Researcher: The target is a DUF7344 domain-containing protein from Haladaptatus.

Target sequence: MSHCEWHDKSAQLDAVFHVLSSAYRRRILFELKAGRLRVSEASRRLAAEYGDDRDRIELALYTIHLPKLDDLEFIEWHSDSDEIRRGAQFEEVRLVLDGLN

Starting minibinder: MSKKERSNAPRARKVLKLLRRLLRRAKKKAERAGEDSSIFERRLEELEEIEKKNPYGGSSRLYKALKAFVRRIFR

Modelled complex:
Amino acid sequence: MSHCEWHDKSAQLDAVFHVLSSAYRRRILFELKAGRLRVSEASRRLAAEYGDDRDRIELALYTIHLPKLDDLEFIEWHSDSDEIRRGAQFEEVRLVLDGLN
Amino acid sequence: MSKKERSNAPRARKVLKLLRRLLRRAKKKAERAGEDSSIFERRLEELEEIEKKNPYGGSSRLYKALKAFVRRIFR
């Protein structure tokens, strides 16, 4: 157990850094510090901030970014309300995110 | 265990909507510019075939196929 614990922490940290390699994912996680977020609002804000096409951003959120965050439980993605909420592992990624700023 | 079930049906429907809108918009933009639009028409046909291959109860398969389609043709 204790020997696997060191390897588990290293793999988890690798996943956190991978997730944090995208400006879009960092911004979404930052926004979630203030509470839940609608996907449509996230795409609108990212488009305004980065000057990218809103529909392409939203497509990337649905097919790339939200699946990654949701699979690692950094977020909970609620498809019926189209909302993003903090996941069970949110604090793990939040602590690293805050250290980058 | 009692984690929230991830529903892929609404996600797949949303992705289909976005892809159709983006491809149709790209096609019209190319047509207005006098550029070749046939690539966007082929992509729309491919999308239609993906949907046909995953018609009922295949929401997770459809969503997975749509993610792969996006990865192949966008960025």

Modeller: The structures and binding outcomes here are all computed predictions, with no measured affinity behind them.

Researcher: Is a binder with p.Val15Leu and p.Tyr63Ala likely to gain or lose affinity?

Modeller: Likely to lose a great deal. In the parent, here the starting design, Val15 rests against target Tyr62 and Thr63, and binder Tyr63 hydrogen-bonds to the target's Tyr62 backbone. The variant has no reliable pose, so its contacts cannot show which replacement matters.

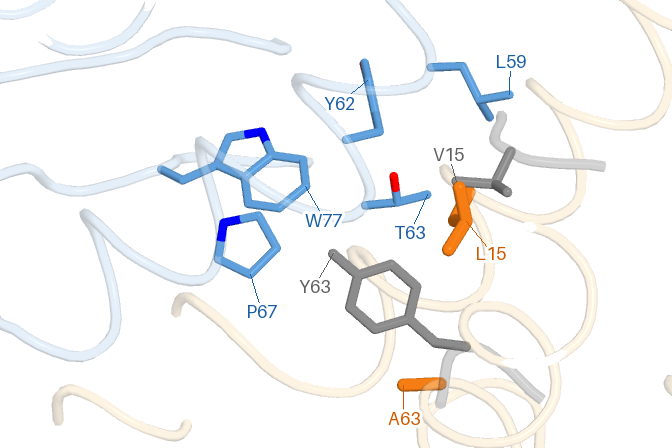
Binder p.Val15Leu and p.Tyr63Ala near target Tyr62 and Thr63, with old side chains gray, new ones orange and target residues blue. Only one of the repeated predictions is pictured each time, with dashes for its possible hydrogen bonds; a bond that most other predictions lack is treated as absent in the text.

Researcher: Do p.Val15Ala, p.Leu18Arg and p.Val70His favour or disfavour binding?

Modeller: They strongly disfavour predicted binding. Ala15 only grazes the surface valine covered. Binder Leu18 lay across target Asp55, Glu58 and Leu59; Arg18 leaves Asp55 and pairs with Glu58, which loses its salt bridge to binder Lys14. His70 keeps target Leu59 and hydrogen-bonds to Thr63, but the new polar contacts apparently cannot replace nonpolar packing.

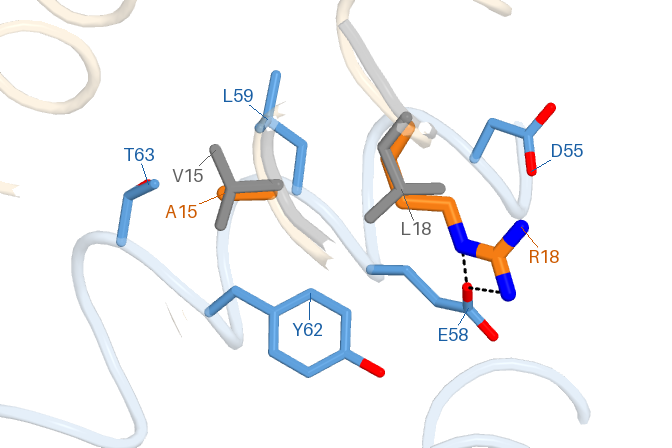
Binder p.Leu18Arg and p.Val15Ala beside target Glu58, Leu59 and Tyr62.

Researcher: Do p.Arg6Glu and p.Leu18Val strengthen the binder's hold?

Modeller: No, predicted binding gets weaker. Position 6 has no lasting target contact either way. Val18 touches the same residues as leucine, though the shorter side chain may fit less snugly, and target Glu58 trades binder Lys14 for Arg21.

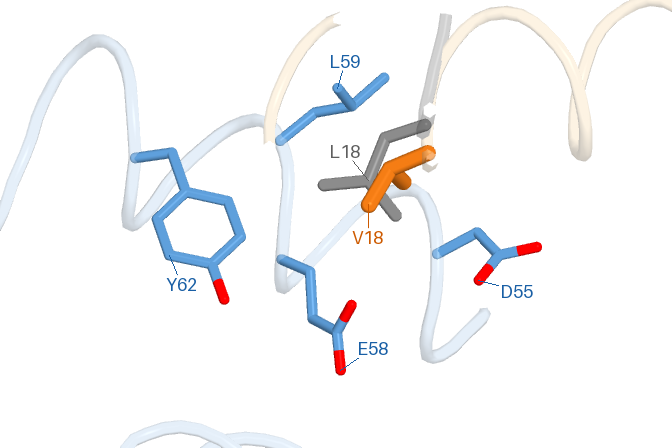
Binder p.Leu18Val beside target Asp55, Glu58 and Leu59.

Researcher: Suppose someone swaps in p.Lys4Glu, p.Val15Ile and p.Leu18Arg. Is that an upgrade?

Modeller: No, a large predicted downgrade. Position 4 stays clear of the target, and Ile15 keeps valine's partners. Arg18 bridges to target Glu58 and Asp82 and hydrogen-bonds to Tyr62, but abandons Asp55 and Leu59, while binder Lys14 loses Glu58. This suggests position 18 serves better as a packing residue.

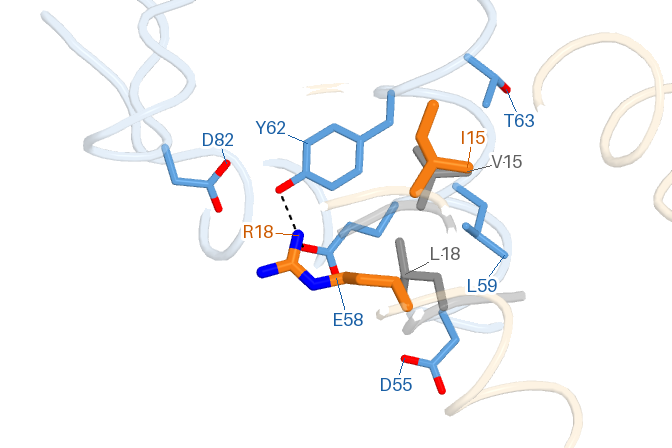
Binder p.Leu18Arg and p.Val15Ile among target Glu58, Leu59, Tyr62 and Asp82.

Researcher: What do p.Tyr63Lys, p.Val70Thr and p.Phe74Tyr do to affinity?

Modeller: They sharply reduce it in the model. On the binder's third helix, Lys63 loses tyrosine's hydrogen bond, and the more polar Thr70 keeps target Leu59 but loses Thr63. Tyr74 lies against target Arg56 and Leu59 as phenylalanine did. Binder Lys67 also leaves Thr63, so this helix seems less well seated.

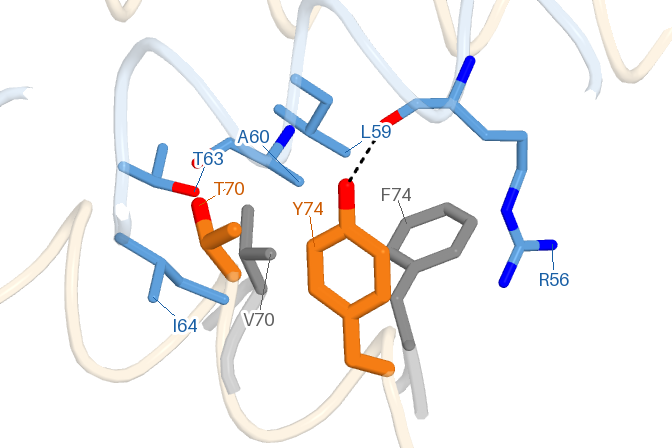
Binder p.Phe74Tyr and p.Val70Thr near target Arg56, Leu59 and Thr63.

Researcher: Would p.Lys4Arg with p.Tyr63Arg gain or lose affinity?

Modeller: It is likely to lose heavily. Arg4 gains a salt bridge to target Asp71, but Arg63 merely brushes target Pro67, and the bond to the Tyr62 backbone is gone. Binder Val70 also loses target Thr63. A flexible, charged side chain seems a poor substitute for the rigid tyrosine.

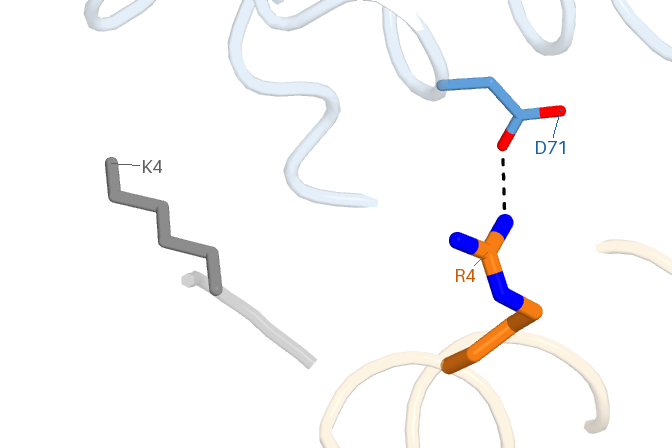
Binder p.Lys4Arg near target Asp71, with the old binder laid onto the new pose.

Researcher: Is binding favoured by p.Arg11Tyr and p.Leu18Phe?

Modeller: It is strongly disfavoured in the prediction. The parent's Arg11 lies against target Trp77, on a strand, and hydrogen-bonds to its backbone. Aromatic rings might be too bulky there or at position 18, but no dependable pose emerges to test that.

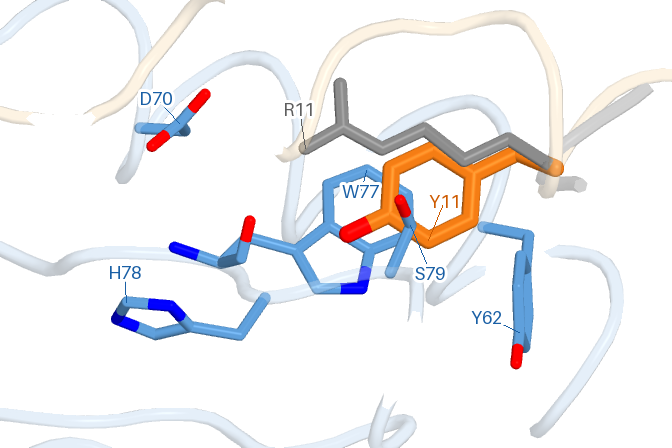
Binder p.Arg11Tyr near target Tyr62 and Trp77, with the variant laid onto the parent's pose.

Researcher: Does the hold strengthen with p.Arg11Ala, p.Arg25Ala and p.Val70Ile?

Modeller: No, it is predicted to weaken. Ala11 still touches target Trp77 but has no side-chain donor for its backbone. Ala25 gives up salt bridges to target Asp53 and Asp55. Ile70 keeps valine's partners, yet nearby binder Phe74 loses target Arg56 and Leu59. Any of these losses could contribute.

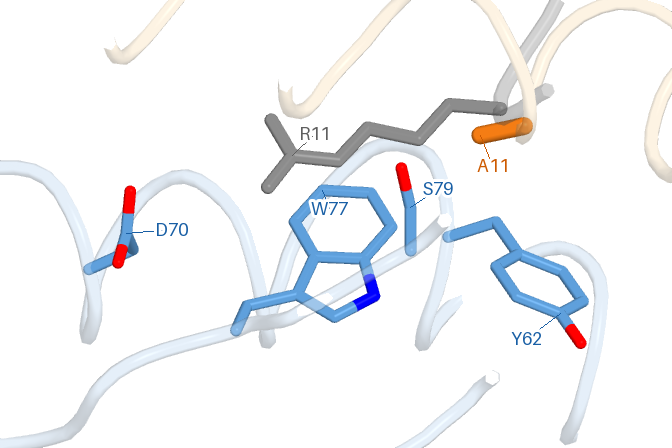
Binder p.Arg11Ala near target Tyr62, Trp77 and Ser79.

Researcher: Would swapping in p.Lys14Arg and p.Lys67Arg be an upgrade?

Modeller: Yes, a predicted upgrade. Arg14 keeps lysine's salt bridge to target Glu58 and its packing against Tyr62. Binder Lys67 only leaned on target Thr63, whereas Arg67 also hydrogen-bonds to its backbone and reaches Pro67. Arginine's broad guanidinium group plausibly helps, though neither replacement is tested alone. Both are carried forward in the new parent.

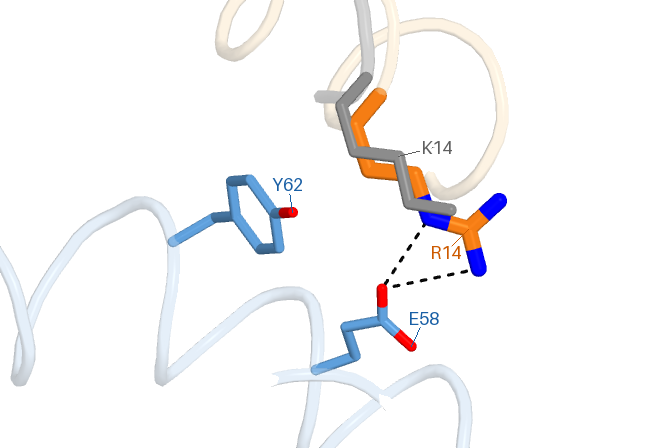
Binder p.Lys14Arg beside target Glu58 and Tyr62.

Researcher: On that parent, what happens to affinity with p.Arg11Asn and p.Arg21His?

Modeller: Predicted affinity falls. Asn11 touches target Trp77 but loses its backbone hydrogen bond and the contact this parent makes with Tyr62, probably for lack of reach. His21 replaces a salt bridge to target Asp55 with a hydrogen bond and packing. Binder Arg14 also shifts from target Glu58 to Asp82.

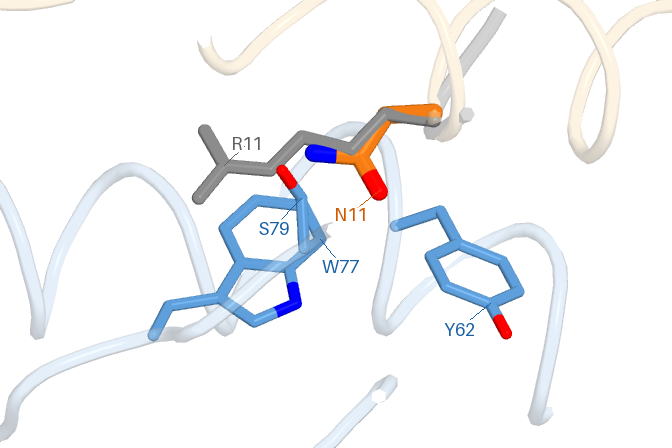
Binder p.Arg11Asn near target Tyr62, Trp77 and Ser79.

Researcher: Are p.Ser7Pro, p.Arg14Glu and p.Leu22Ile likely to gain or lose affinity?

Modeller: Likely to lose it. Pro7 skims target Ser79, as serine does in this parent. Ile22 keeps target Asp55 and Arg56 and adds Leu59. Glu14 stays against target Tyr62 but cannot pair with the like-charged Glu58, a plausible cost. Binder Lys4 also loses the bridge to target Asp71 that it has in this parent.

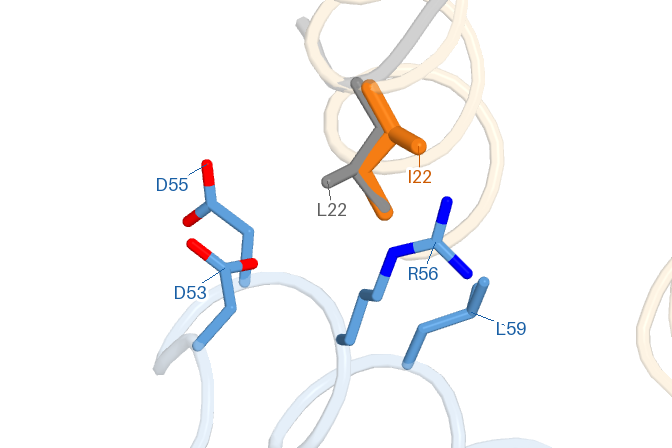
Binder p.Leu22Ile beside target Asp55, Arg56 and Leu59.

Researcher: Do p.Ser7Leu and p.Pro10Phe favour binding?

Modeller: They disfavour it in the model. Both residues barely reached target Ser79 before; now Leu7 packs against Trp77 and Ser79, and Phe10 against Tyr62, Ser79 and Asp82. However, binder Arg11 loses Tyr62 and the Trp77 backbone bond, pairing with target Asp70 instead. The added bulk may displace it.

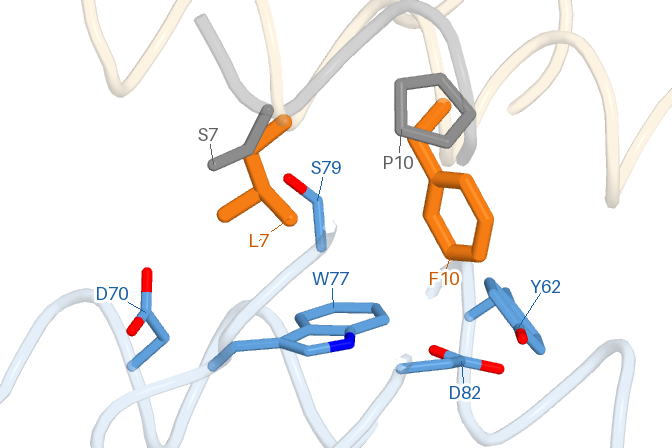
Binder p.Pro10Phe and p.Ser7Leu near target Tyr62, Trp77, Ser79 and Asp82.

Researcher: Do p.Lys4Arg, p.Arg14His and p.Arg20Phe tighten the grip?

Modeller: No, predicted binding stays roughly where it was. Arg4 adds a salt bridge to target Asp70 alongside Asp71. His14 keeps target Tyr62 and holds Glu58 by a hydrogen bond, so a full positive charge may be dispensable there. Position 20 makes no lasting contact either way. The parent stays.

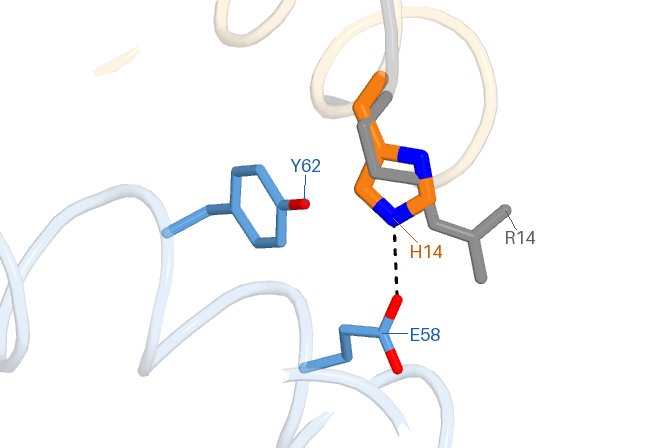
Binder p.Arg14His beside target Glu58 and Tyr62.

Researcher: Suppose the replacements are p.Leu18Glu, p.Leu19Ser and p.Arg21Tyr. An upgrade?

Modeller: No, a steep predicted downgrade. Glu18 replaces leucine's packing with a negative charge close to target Asp55 and Glu58. Ser19 hardly reaches target Leu59, which Leu19 covered, and Tyr21 touches Asp55 without arginine's salt bridge. Repulsion and lost hydrophobic contact probably compound each other.

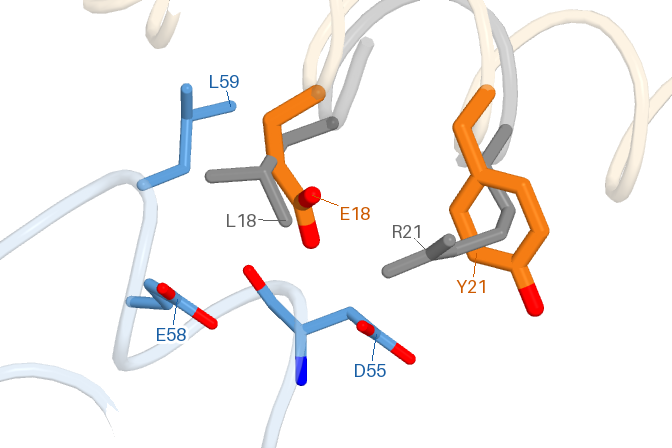
Binder p.Leu18Glu and p.Arg21Tyr near target Asp55, Glu58 and Leu59.

Researcher: What do p.Leu18Lys and p.Tyr63Leu do to affinity?

Modeller: They greatly reduce predicted affinity. Lys18 leaves target Asp55 and Leu59 to touch Tyr62 and pair with Glu58, which binder Arg14 loses. As with arginine here, the new charge seems to compete for an acid already engaged. Leu63 loses tyrosine's hydrogen bond and finds no stable contact.

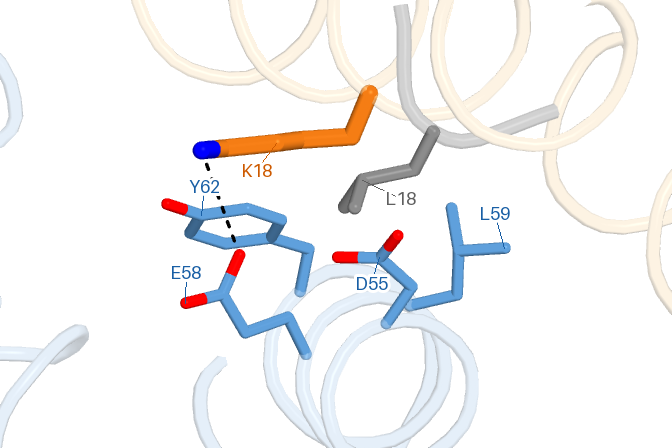
Binder p.Leu18Lys among target Asp55, Glu58, Leu59 and Tyr62.

Researcher: Is affinity likely to rise or fall with p.Ser7Glu and p.Arg11Ala?

Modeller: Likely to fall. Where serine skimmed target Ser79, Glu7 brings a negative charge near Asp70. Ala11 still touches target Trp77 but loses its backbone bond and Tyr62, and binder Arg14 leaves target Glu58. Both repulsion and the missing arginine could matter.

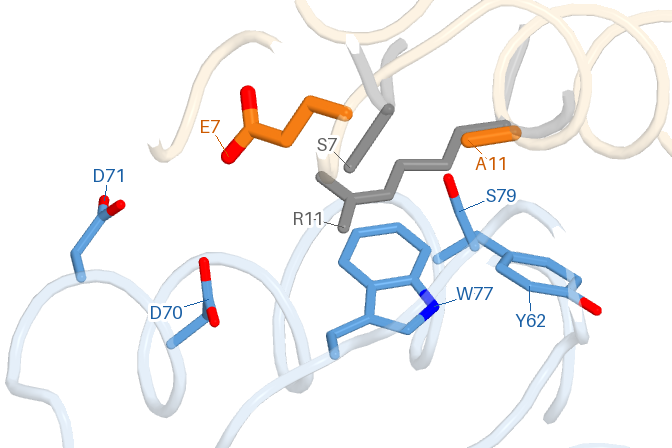
Binder p.Arg11Ala and p.Ser7Glu near target Tyr62, Asp70 and Trp77.

Researcher: Do p.Tyr63Phe and p.Arg67Tyr favour or disfavour binding?

Modeller: They strongly disfavour modelled binding. Phe63 lacks the hydroxyl needed for the bond to the target's Tyr62 backbone and scarcely touches that residue. Tyr67 rests on target Thr63 but loses its backbone bond and Pro67. Keeping a ring at position 63 seems insufficient, though two hydrogen bonds vanish together here.

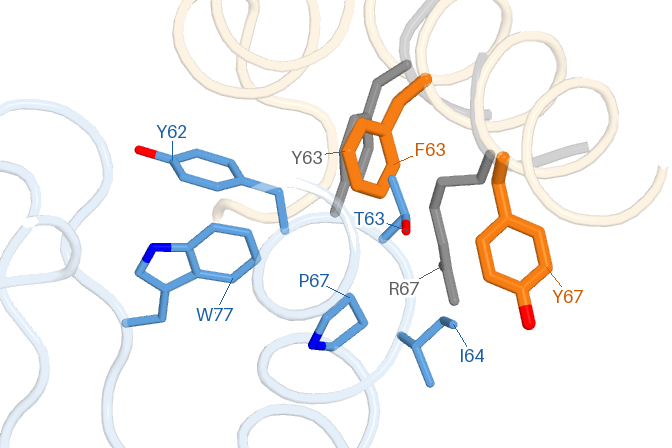
Binder p.Arg67Tyr and p.Tyr63Phe near target Tyr62, Thr63 and Pro67.

Researcher: Do p.Lys4Gln, p.Ser7Leu and p.Arg71Ala strengthen the hold?

Modeller: Yes, they strengthen predicted binding. Gln4 gives up the bridge to target Asp71, and binder position 71 has no steady contact before or after. Leu7 hydrogen-bonds through its backbone to target Ser79, which serine only skimmed in the parent. Binder Arg11 also bonds to Ser79 while keeping Trp77. Better seating at this loop may explain the gain, but no single replacement can take the credit. All three are kept.

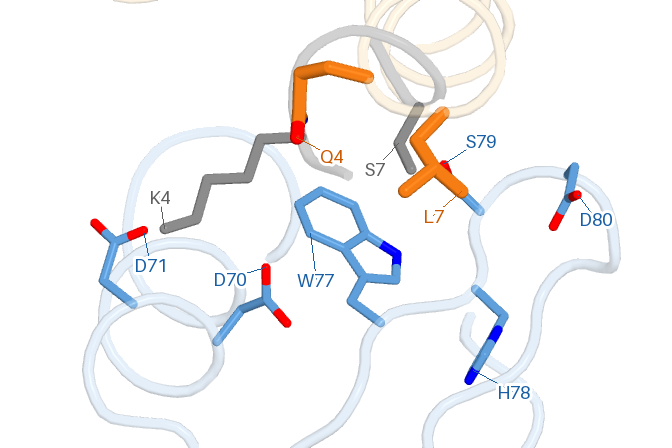
Binder p.Ser7Leu and p.Lys4Gln near target Asp71, Trp77 and Ser79.

Researcher: Which design comes out best overall?

Modeller: That variant, with a confidently predicted interface. It differs from the start by p.Lys4Gln, p.Ser7Leu, p.Lys14Arg, p.Lys67Arg and p.Arg71Ala.

Final sequence: MSKQERLNAPRARRVLKLLRRLLRRAKKKAERAGEDSSIFERRLEELEEIEKKNPYGGSSRLYKALRAFVARIFR

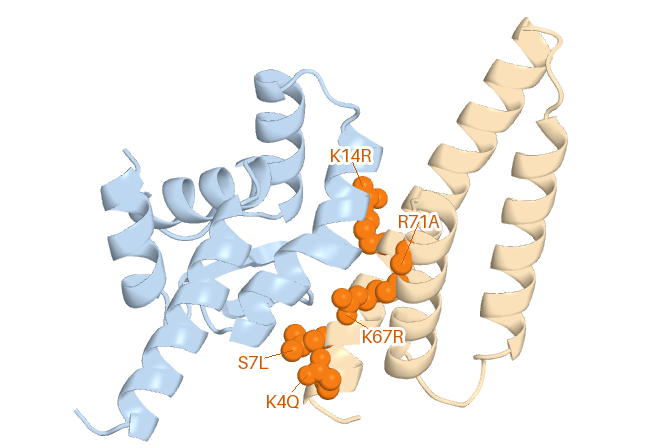
The whole final complex, with the target pale blue, the binder pale orange and the side chains that differ from the start as orange spheres.

Researcher: What does this target want from a binder?

Modeller: The predictions favour a nonpolar centre with polar contacts around it, although the combined replacements leave individual contributions uncertain. Binder Val15, Leu18, Leu19, Leu22, Val70 and Phe74 cover the target helix around Leu59, Tyr62 and Thr63. Leucine looks best at 18, where every variant with a smaller, aromatic or charged residue fares worse.

The models also favour side chains that hydrogen-bond to the target's backbone: binder Arg11 to Trp77, Tyr63 to Tyr62, and Arg67 to Thr63. Every variant replacing Arg11 or Tyr63 loses ground. Binder position 14 suits a partner for target Glu58, arginine or perhaps histidine, while Arg21 and Arg25 complement the acidic patch at target Asp53 and Asp55. Leu7 beside target Ser79 appears useful with Pro10 retained.

The predictions argue against acidic residues at binder positions 7, 14 and 18, polar substitutes in the centre, and extra bulk or new salt bridges that come at the cost of these contacts.